A minibinder for a putative pre-16S rRNA nuclease

The starting design was a helical minibinder of 88 residues, modelled with its second helix lying across a putative pre-16S rRNA nuclease from an unclassified Elusimicrobiota bacterium. Nothing was measured: the structures and every statement about binding came from prediction.

Target (possibly one domain of the protein): MRLLGIDYGEKYIGIAVTDELSIAAHPLTTVICDKTEFDRIKELIKKHEVNKIIIGLPKNMDGSSGKSVDRVLVFADELKKVMCDVPIEFIDERLTTREAEERLIGLGVSRKKKKSKINQLSACIILESYLNRLNNP

Starting design: DEAIRLPAEALKRANRLLSELIAENENFSPADKRQAIRELNTFNIAIDIFLDDDDDDDDEDDEDDARELREALRRFRRGRRRIKRAFQ

Co-folded model of the target and the binder:
């Protein structure tokens, strides 16, 4: 079962994918929000034979839903219109971008560098969280 | 610079291939596999960030950027070798 992980942002969308056995996540690409993002994601889902989509919900730290969550839900509704046969599941991802940044800093990546690719790592973390929940219900 | 881009792209492919071999290896726990693959993923994203030099600064420090990438590639190659040995 191959999973696609999505870290939605207003400018950049991070995409990650698992192997067909759902063992581990791998970064795939960054999609730019330029009105072609839904077609590009559709092509990635077809190319990689994706069975399920996992999208992070950036809830507030108190667990409530804010404007960022609303934007993700709108994005997901639009994606469903294009990919009606692939189920979408959400996962709470309040700290994934911070964790992605911390991993990169630990490898010596300067905080000054523009990190347009960080969304791919965040998408990996979203998939990792989902897989961990499956193994530790 | 092509002299540094080619080795960087080659290492990314090697990291991806190693990740696939680890995922398919039935002799190790899923937790150990995920930890190793997470490190290889992070190496590859870091490489992409070093290669994607469109920061706000000028480009008068291109030699420093190339030096940073070469040093990072050496560290990441060592990391890959360590991981590969752990899964032999």
């Amino acid at each position: 079962m191959r999973l696609l992980g999505i870290d939605y942002g207003e400018k950049y969308i991070g995409i990650a994918v698992t192997d067909e056995l759902s063992i581990a996540a791998h970064p795939l690409t960054t999609v730019i929000c330029d009105k072609t993002e839904f077609d590009r994601i559709k092509e990635l889902i077809k190319k990689h034979e994706v069975n399920k989509i996992i999208i992070g919900l950036p809830k507030n730290m108190d667990g409530s839903s804010g404007k960022s969550v609303d934007r993700v839900l709108v994005f997901a509704d639009e994606l469903k219109k294009v990919m009606c046969d692939v189920p979408i599941e959400f996962i709470d991802e309040r700290l994934t971008t911070r964790e992605a940044e911390e991993r990169l800093i630990g490898l010596g990546v300067s905080r000054k560098k523009k990190k347009s690719k960080i969304n791919q790592l965040s998408a990996c973390i979203i998939l990792e969280s989902y897989l961990n929940r499956l193994n530790n219900p | 610079d092509e002299a540094i881009r080619l080795p960087a792209e080659a290492l990314k492919r090697a990291n991806r291939l190693l990740s696939e071999l680890i995922a398919e290896n039935e002799n190790f726990s899923p937790a150990d596999k995920r930890q190793a693959i997470r490190e290889l993923n992070t190496f590859n994203i870091a490489i992409d960030i070093f290669l994607d030099d469109d920061d706000d600064d000028d480009d008068e420090d291109d030699e420093d950027d190339a030096r940073e990438l070469r040093e990072a590639l050496r560290r990441f190659r060592r990391g890959r070798r360590r991981i590969k040995r752990a899964f032999q």

The binder's second helix ran from the target loop bearing Ile23 and Ala24, past the target's helical residues Leu104, Leu107 and Leu121, to a lysine-rich target loop around Lys113. The first helix touched the target's Ile23, and the third reached its Leu107 and Lys113. Each variant was built on the best design so far and compared with it.

The first variant combined Phe50Asn and Asp52Arg, and predicted binding was weaker. Phe50 had rested against the target's Val109 and Lys113, whereas asparagine only grazed Val109. Arg52 lost the aspartate's hydrogen bond to the target's Ser116 and put positive charge near an already basic loop. Either swap could have been responsible.

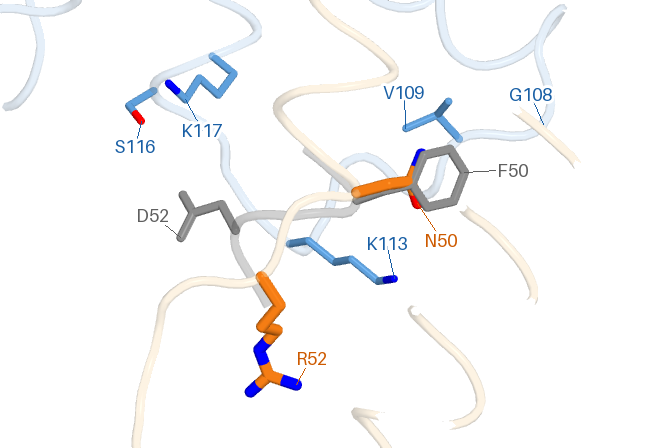
Phe50Asn and Asp52Arg near the target's Val109, Lys113 and Ser116, with old side chains gray, new ones orange and target residues blue. Throughout, dashed lines are the polar contacts of just the one model drawn; the text counts only contacts that most of the models share.

With Asp52Lys and Phe76Trp, computed binding went down. Lysine likewise gave up the bond to the target's Ser116, while tryptophan met the target's Leu107 as phenylalanine had. The third helix also lost Asp65's salt bridge to the target's Lys113 and Arg75's hydrogen bond to the Leu107 backbone, perhaps through accommodating the larger ring.

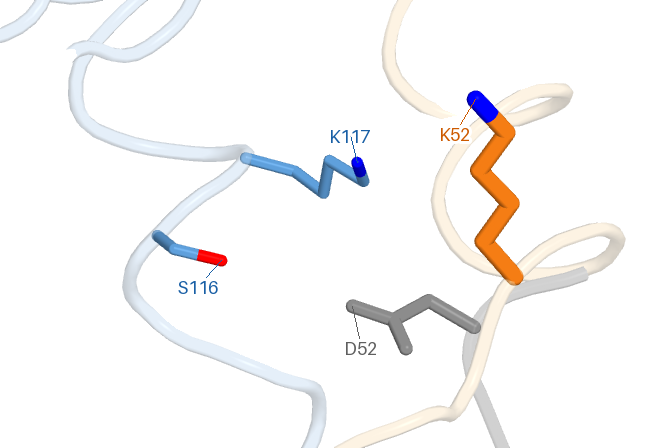
Asp52Lys beside the target's Ser116 and Lys117.

Ala10Lys with Ala31Leu was predicted to boost binding. Neither position held a steady contact with the target before or after. Elsewhere, the binder's Arg34 gained the target's Leu131 and its Ile45 left the target's Leu104, but the contacts offered no clear explanation. Both swaps were carried forward.

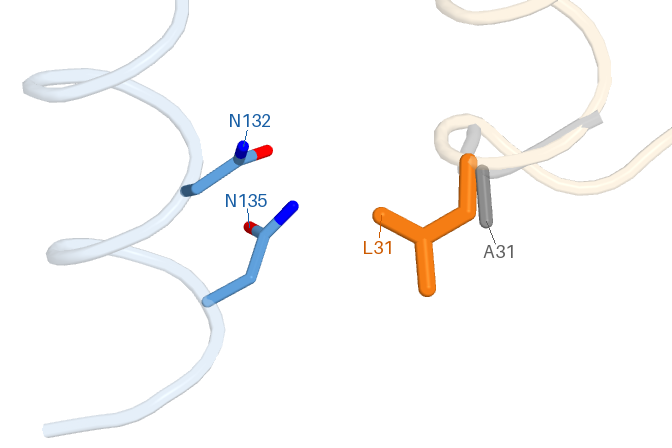
Ala31Leu with the target's Asn132 and Asn135.

Next came Arg34Tyr and Phe43Lys, whose predicted effect was strongly negative. Tyrosine lay against the target's Glu128 and Leu131 but lacked arginine's hydrogen bond to the Ile23 backbone and its contact with Ala24. Lys43 still reached the target's Leu107, although a charged side chain was probably a poorer neighbor for leucine than an aromatic ring.

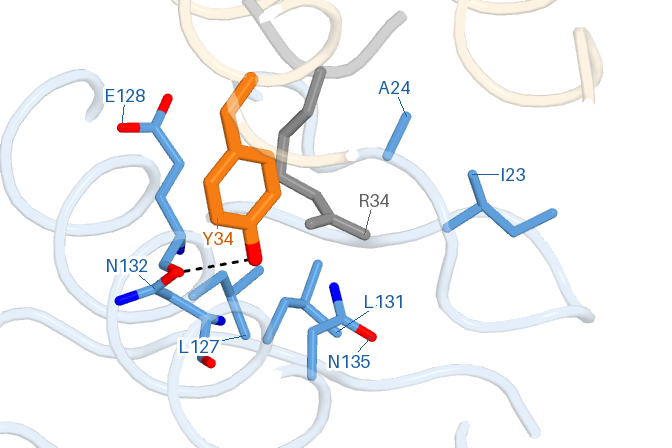
Arg34Tyr among the target's Ile23, Ala24, Glu128 and Leu131.

Arg34Leu, Arg38Thr and Asp48Ala together sent computed binding sharply down. Leu34 touched the target's Ala24, Glu128, Leu131 and Asn132 but could not hydrogen-bond to Ile23. Thr38 reduced a salt bridge with the target's Glu128 to a hydrogen bond, and Ala48 sat against its Lys117 with no charge to offer. Nonpolar contact may have failed to repay the lost polar interactions.

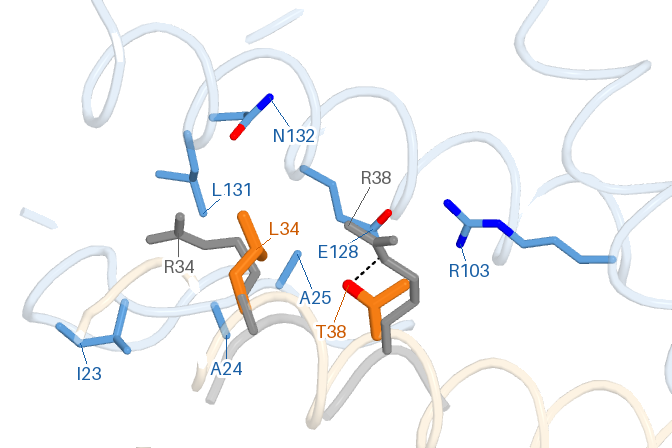
Arg34Leu and Arg38Thr near the target's Ala24, Glu128 and Leu131.

Predicted binding was much weaker with Ala46Gly and Asp52Asn. Even asparagine, close to aspartate in shape, lost the hydrogen bond to the target's Ser116, suggesting that the charge mattered. Ala46 had only skimmed the target's Leu104, Leu107 and Val109, but glycine may have loosened the helix, since contacts shifted at the binder's Ile45, Ile49 and Phe50.

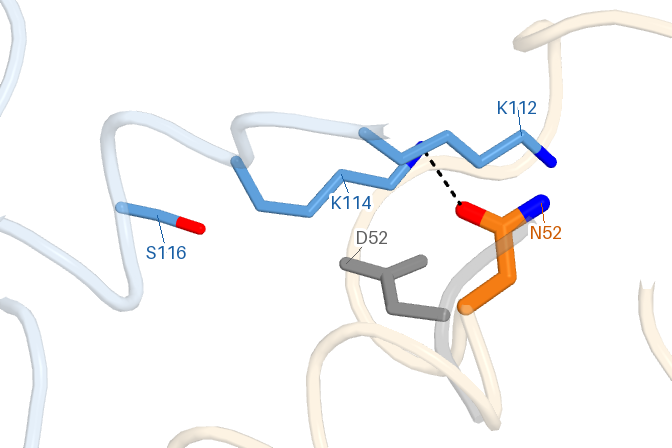
Asp52Asn near the target's Lys114 and Ser116.

The pairing of Arg34Pro and Phe76Arg was predicted to diminish binding greatly. The complex could not be modelled reliably, so the new contacts were unknown. Proline could have distorted the second helix where Arg34 had bonded to the target's Ile23, and Arg76 replaced the ring beside the target's Leu107 with a charge.

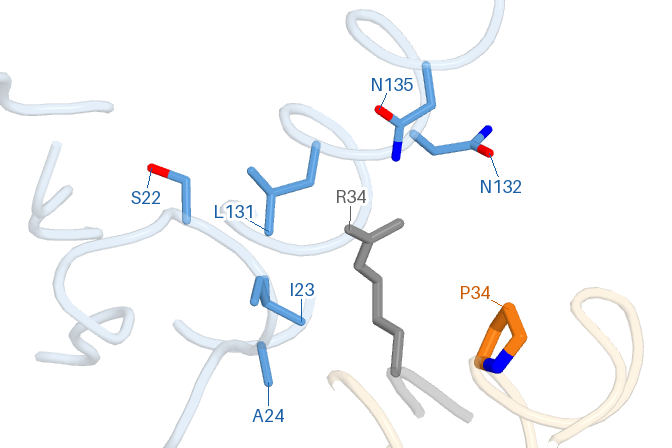
Arg34Pro with the target's Ile23, Ala24 and Leu131.

For Ala23Leu, Arg34Gly and Asp54Thr, the predicted effect was positive. The binder's Leu23 reached the target's Asp19 and Ile23, where alanine had merely brushed Ile23, and its Asn41 gained a hydrogen bond to the target's His26. These gains may have outweighed the loss of Arg34's contacts and of Asp54's salt bridge to the target's Lys114. No swap could be credited alone, and all three were kept.

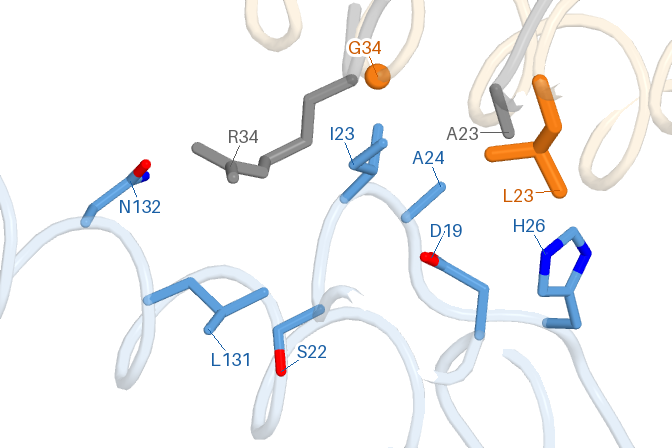
Arg34Gly and Ala23Leu near the target's Asp19, Ile23 and Ala24.

Computed binding went far down with Phe50Thr and Phe76Ile. Thr50 kept the target's Val109 but not its Lys113, and Ile76 scarcely reached its Leu107. The shorter side chains apparently could not span the gaps that the rings had filled, and new contacts elsewhere did not compensate.

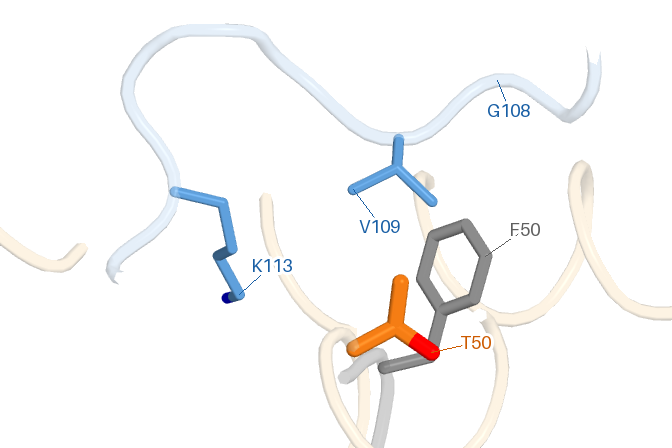
Phe50Thr beside the target's Val109 and Lys113.

A variant carrying Pro30Lys, Ile49Glu and Glu68Thr had much weaker predicted binding. Its placement on the target was uncertain. Pro30 had contributed little contact, but Ile49 had nestled among the target's Leu104, Lys113 and Lys115, and Glu68 had formed a salt bridge with Lys113. Putting a carboxylate beside leucine and removing that bridge were both plausible costs.

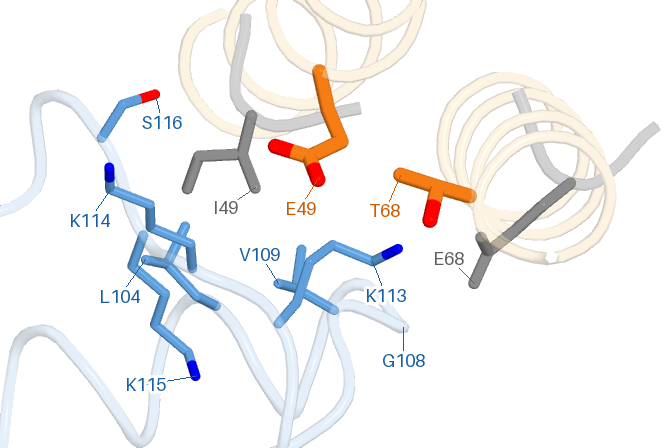
Ile49Glu and Glu68Thr, laid onto the earlier design's pose, near the target's Leu104, Lys113 and Lys115.

Asp48Asn and Glu68Lys were predicted to diminish binding substantially. Asn48 stayed against the target's Lys117 without the aspartate's salt bridge, and Lys68 lost the bridge to its Lys113, which it would tend to repel. The binder's Asp52 also let go of the target's Ser116. This basic region seemed to favor acidic partners at these positions.

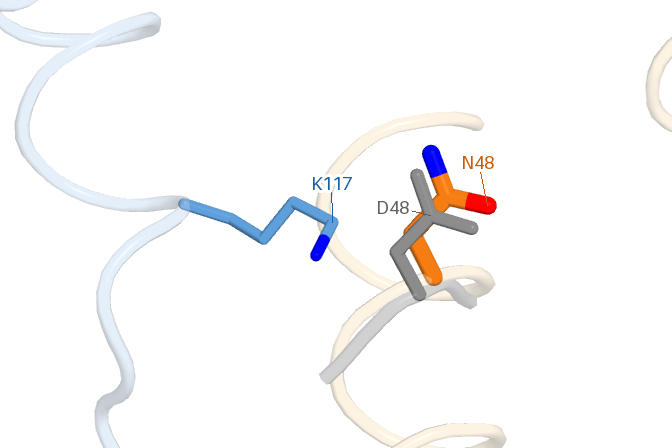
Asp48Asn beside the target's Lys117.

Leu23Phe, Ile45Val and Phe76Tyr had a large negative predicted effect. No dependable model of the complex emerged to explain it. Each swap altered a nonpolar contact, enlarging the side chain at the target's Ile23, shortening the one at its Pro27 and Lys117, and adding a hydroxyl near its Leu107.

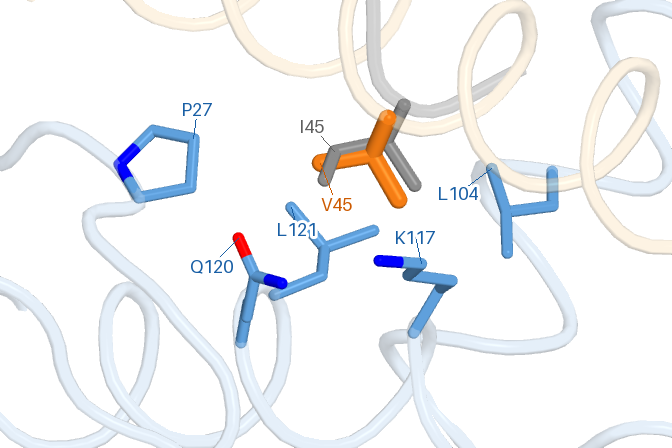
Ile45Val among the target's Pro27, Lys117 and Leu121.

With Gly34Arg and Thr42Phe, computed binding went up. Thr42 had touched only the target's Leu107, whereas phenylalanine settled among its Ala100, Arg103, Leu104, Leu107 and Leu121, a largely hydrophobic patch suited to a ring. The restored Arg34 hydrogen-bonded to the target's Ile23 backbone, Asn132 and Asn135, and lay along Glu128 and Leu131. Both swaps plausibly helped, and both entered the best design so far.

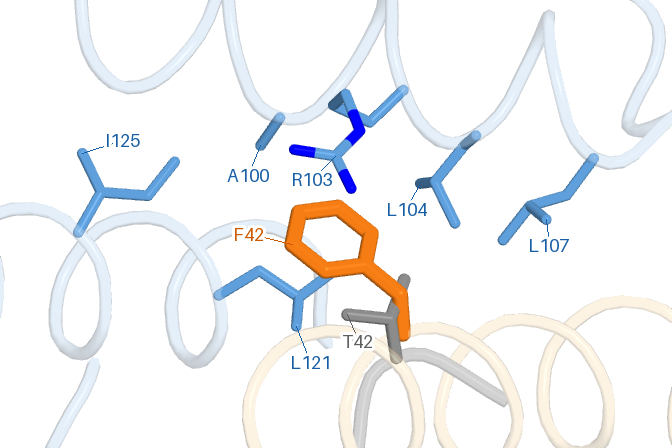
Thr42Phe among the target's Ala100, Arg103, Leu104, Leu107 and Leu121.

Predicted binding became far weaker with Asn41Asp, Ile45Gln and Ile49Leu. The binding mode could not be determined. Aspartate lacked the amide that had probably donated Asn41's hydrogen bond to the target's Ala25 backbone, and glutamine made the contact with its Pro27 and Leu121 polar. Leu49 changed shape only, and its share was unclear.

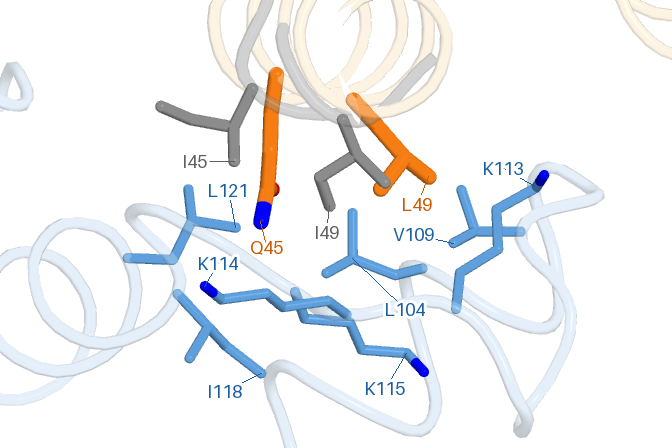
Ile49Leu and Ile45Gln, laid onto the earlier design's pose, near the target's Leu104, Val109 and Leu121.

Arg38Met and Ile49Thr left predicted binding essentially unchanged. Methionine exchanged salt bridges with the target's Glu99 and Glu128 for close contact with Cys124 and Glu128. Threonine, branched like isoleucine, lost the target's Leu104 but kept Val109, Lys113 and Lys115. Both swaps may have been tolerated, or their effects may have cancelled. Neither was kept.

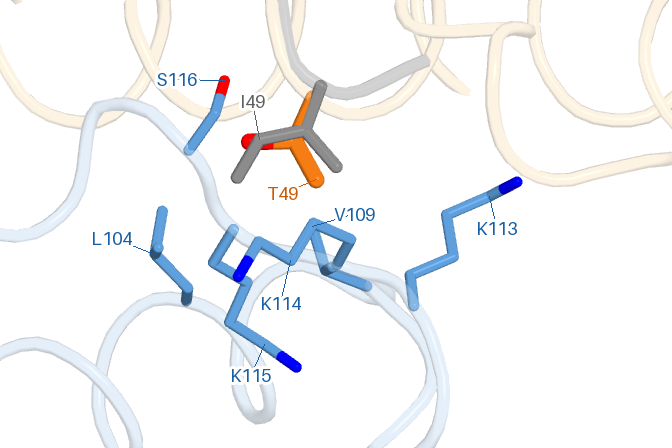
Ile49Thr near the target's Leu104, Val109, Lys113 and Lys115.

The combination of Arg34His, Ile49Glu and Glu68Lys drove computed binding steeply down. The prediction settled on no trustworthy arrangement. Histidine was probably too short for Arg34's hydrogen bonds, Glu49 again brought charge toward the target's Leu104 and Val109, and Lys68 reversed the charge facing its Lys113.

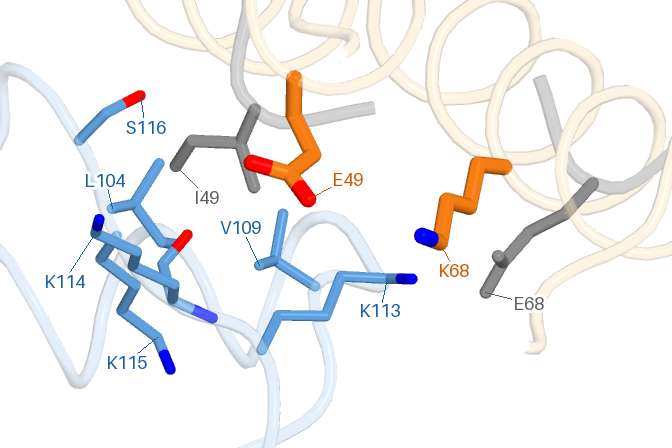
Ile49Glu and Glu68Lys, laid onto the earlier design's pose, near the target's Leu104, Val109 and Lys113.

For Ala46Ile and Ile49Tyr, the predicted effect was markedly negative. Ile46 made fuller contact with the target's Leu104, Leu107 and Val109, while Tyr49 left Leu104 and hydrogen-bonded to the Lys113 backbone. However, the binder's Arg34, Phe42 and Ile45 lost the target's Glu128, Ala100 and Lys117, respectively. The extra bulk may have nudged the helix out of position.

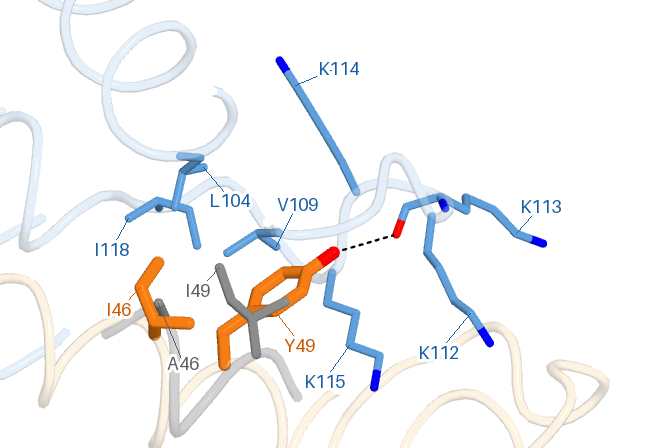
Ile49Tyr and Ala46Ile near the target's Leu104, Val109 and Lys113.

Arg34Lys with Ile37Val was predicted to diminish binding heavily. Val37 still met the target's Ala24, but Lys34 retained only the hydrogen bond to its Asn132, and the binder's Arg38 lost its bridge to the target's Glu99. Lysine's amine apparently could not match the spread of arginine's guanidinium, though the smaller valine may also have contributed.

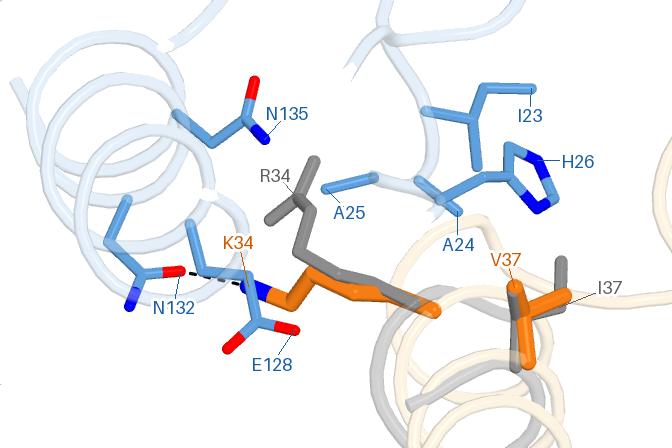
Arg34Lys and Ile37Val near the target's Ile23, Ala24, Asn132 and Asn135.

The best design overall came from the Gly34Arg and Thr42Phe variant. It differed from the start by Ala10Lys, Ala23Leu, Ala31Leu, Thr42Phe and Asp54Thr. Its predicted binding was much stronger than the starting design's, and its interface was modelled with confidence.

Final design: DEAIRLPAEKLKRANRLLSELILENENFSPLDKRQAIRELNFFNIAIDIFLDDTDDDDDEDDEDDARELREALRRFRRGRRRIKRAFQ

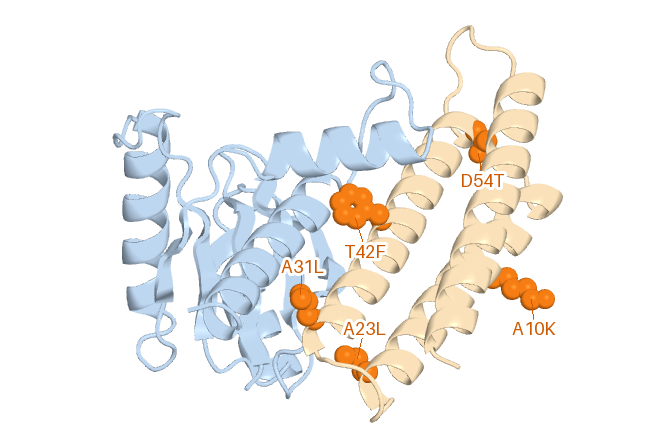
The whole final complex, with the target pale blue, the binder pale orange and side chains that differ from the start as orange spheres.

Although no swap was tested alone, the predictions favored a hydrophobic center on the binder: Phe42 and Ile45 over the target's Leu121 and its surroundings, Phe43 and Phe76 at its Leu107, and Phe50 at its Val109. Binder position 46 did best as alanine, and position 49 as a compact branched residue, isoleucine or possibly threonine.

At one end, the predictions favored the binder's Leu23 and Ile37 against the target's Ile23 and Ala24, and Asn41 bonded to its Ala25 backbone. Arginine suited binder position 34, reaching the target's Ile23, Asn132 and Asn135, although glycine there also appeared in a variant with stronger predicted binding. The binder's Arg38 paired with the target's Glu99 and Glu128 but seemed replaceable by methionine. At the other end, acidic Asp48, Asp52 and Glu68 on the binder suited the target's Lys117, Ser116 and Lys113, respectively.

The predictions argued against neutralizing or reversing those acids, replacing the binder's phenylalanines, putting glutamate or tyrosine at its position 49, or substituting lysine or other large side chains for its Arg34.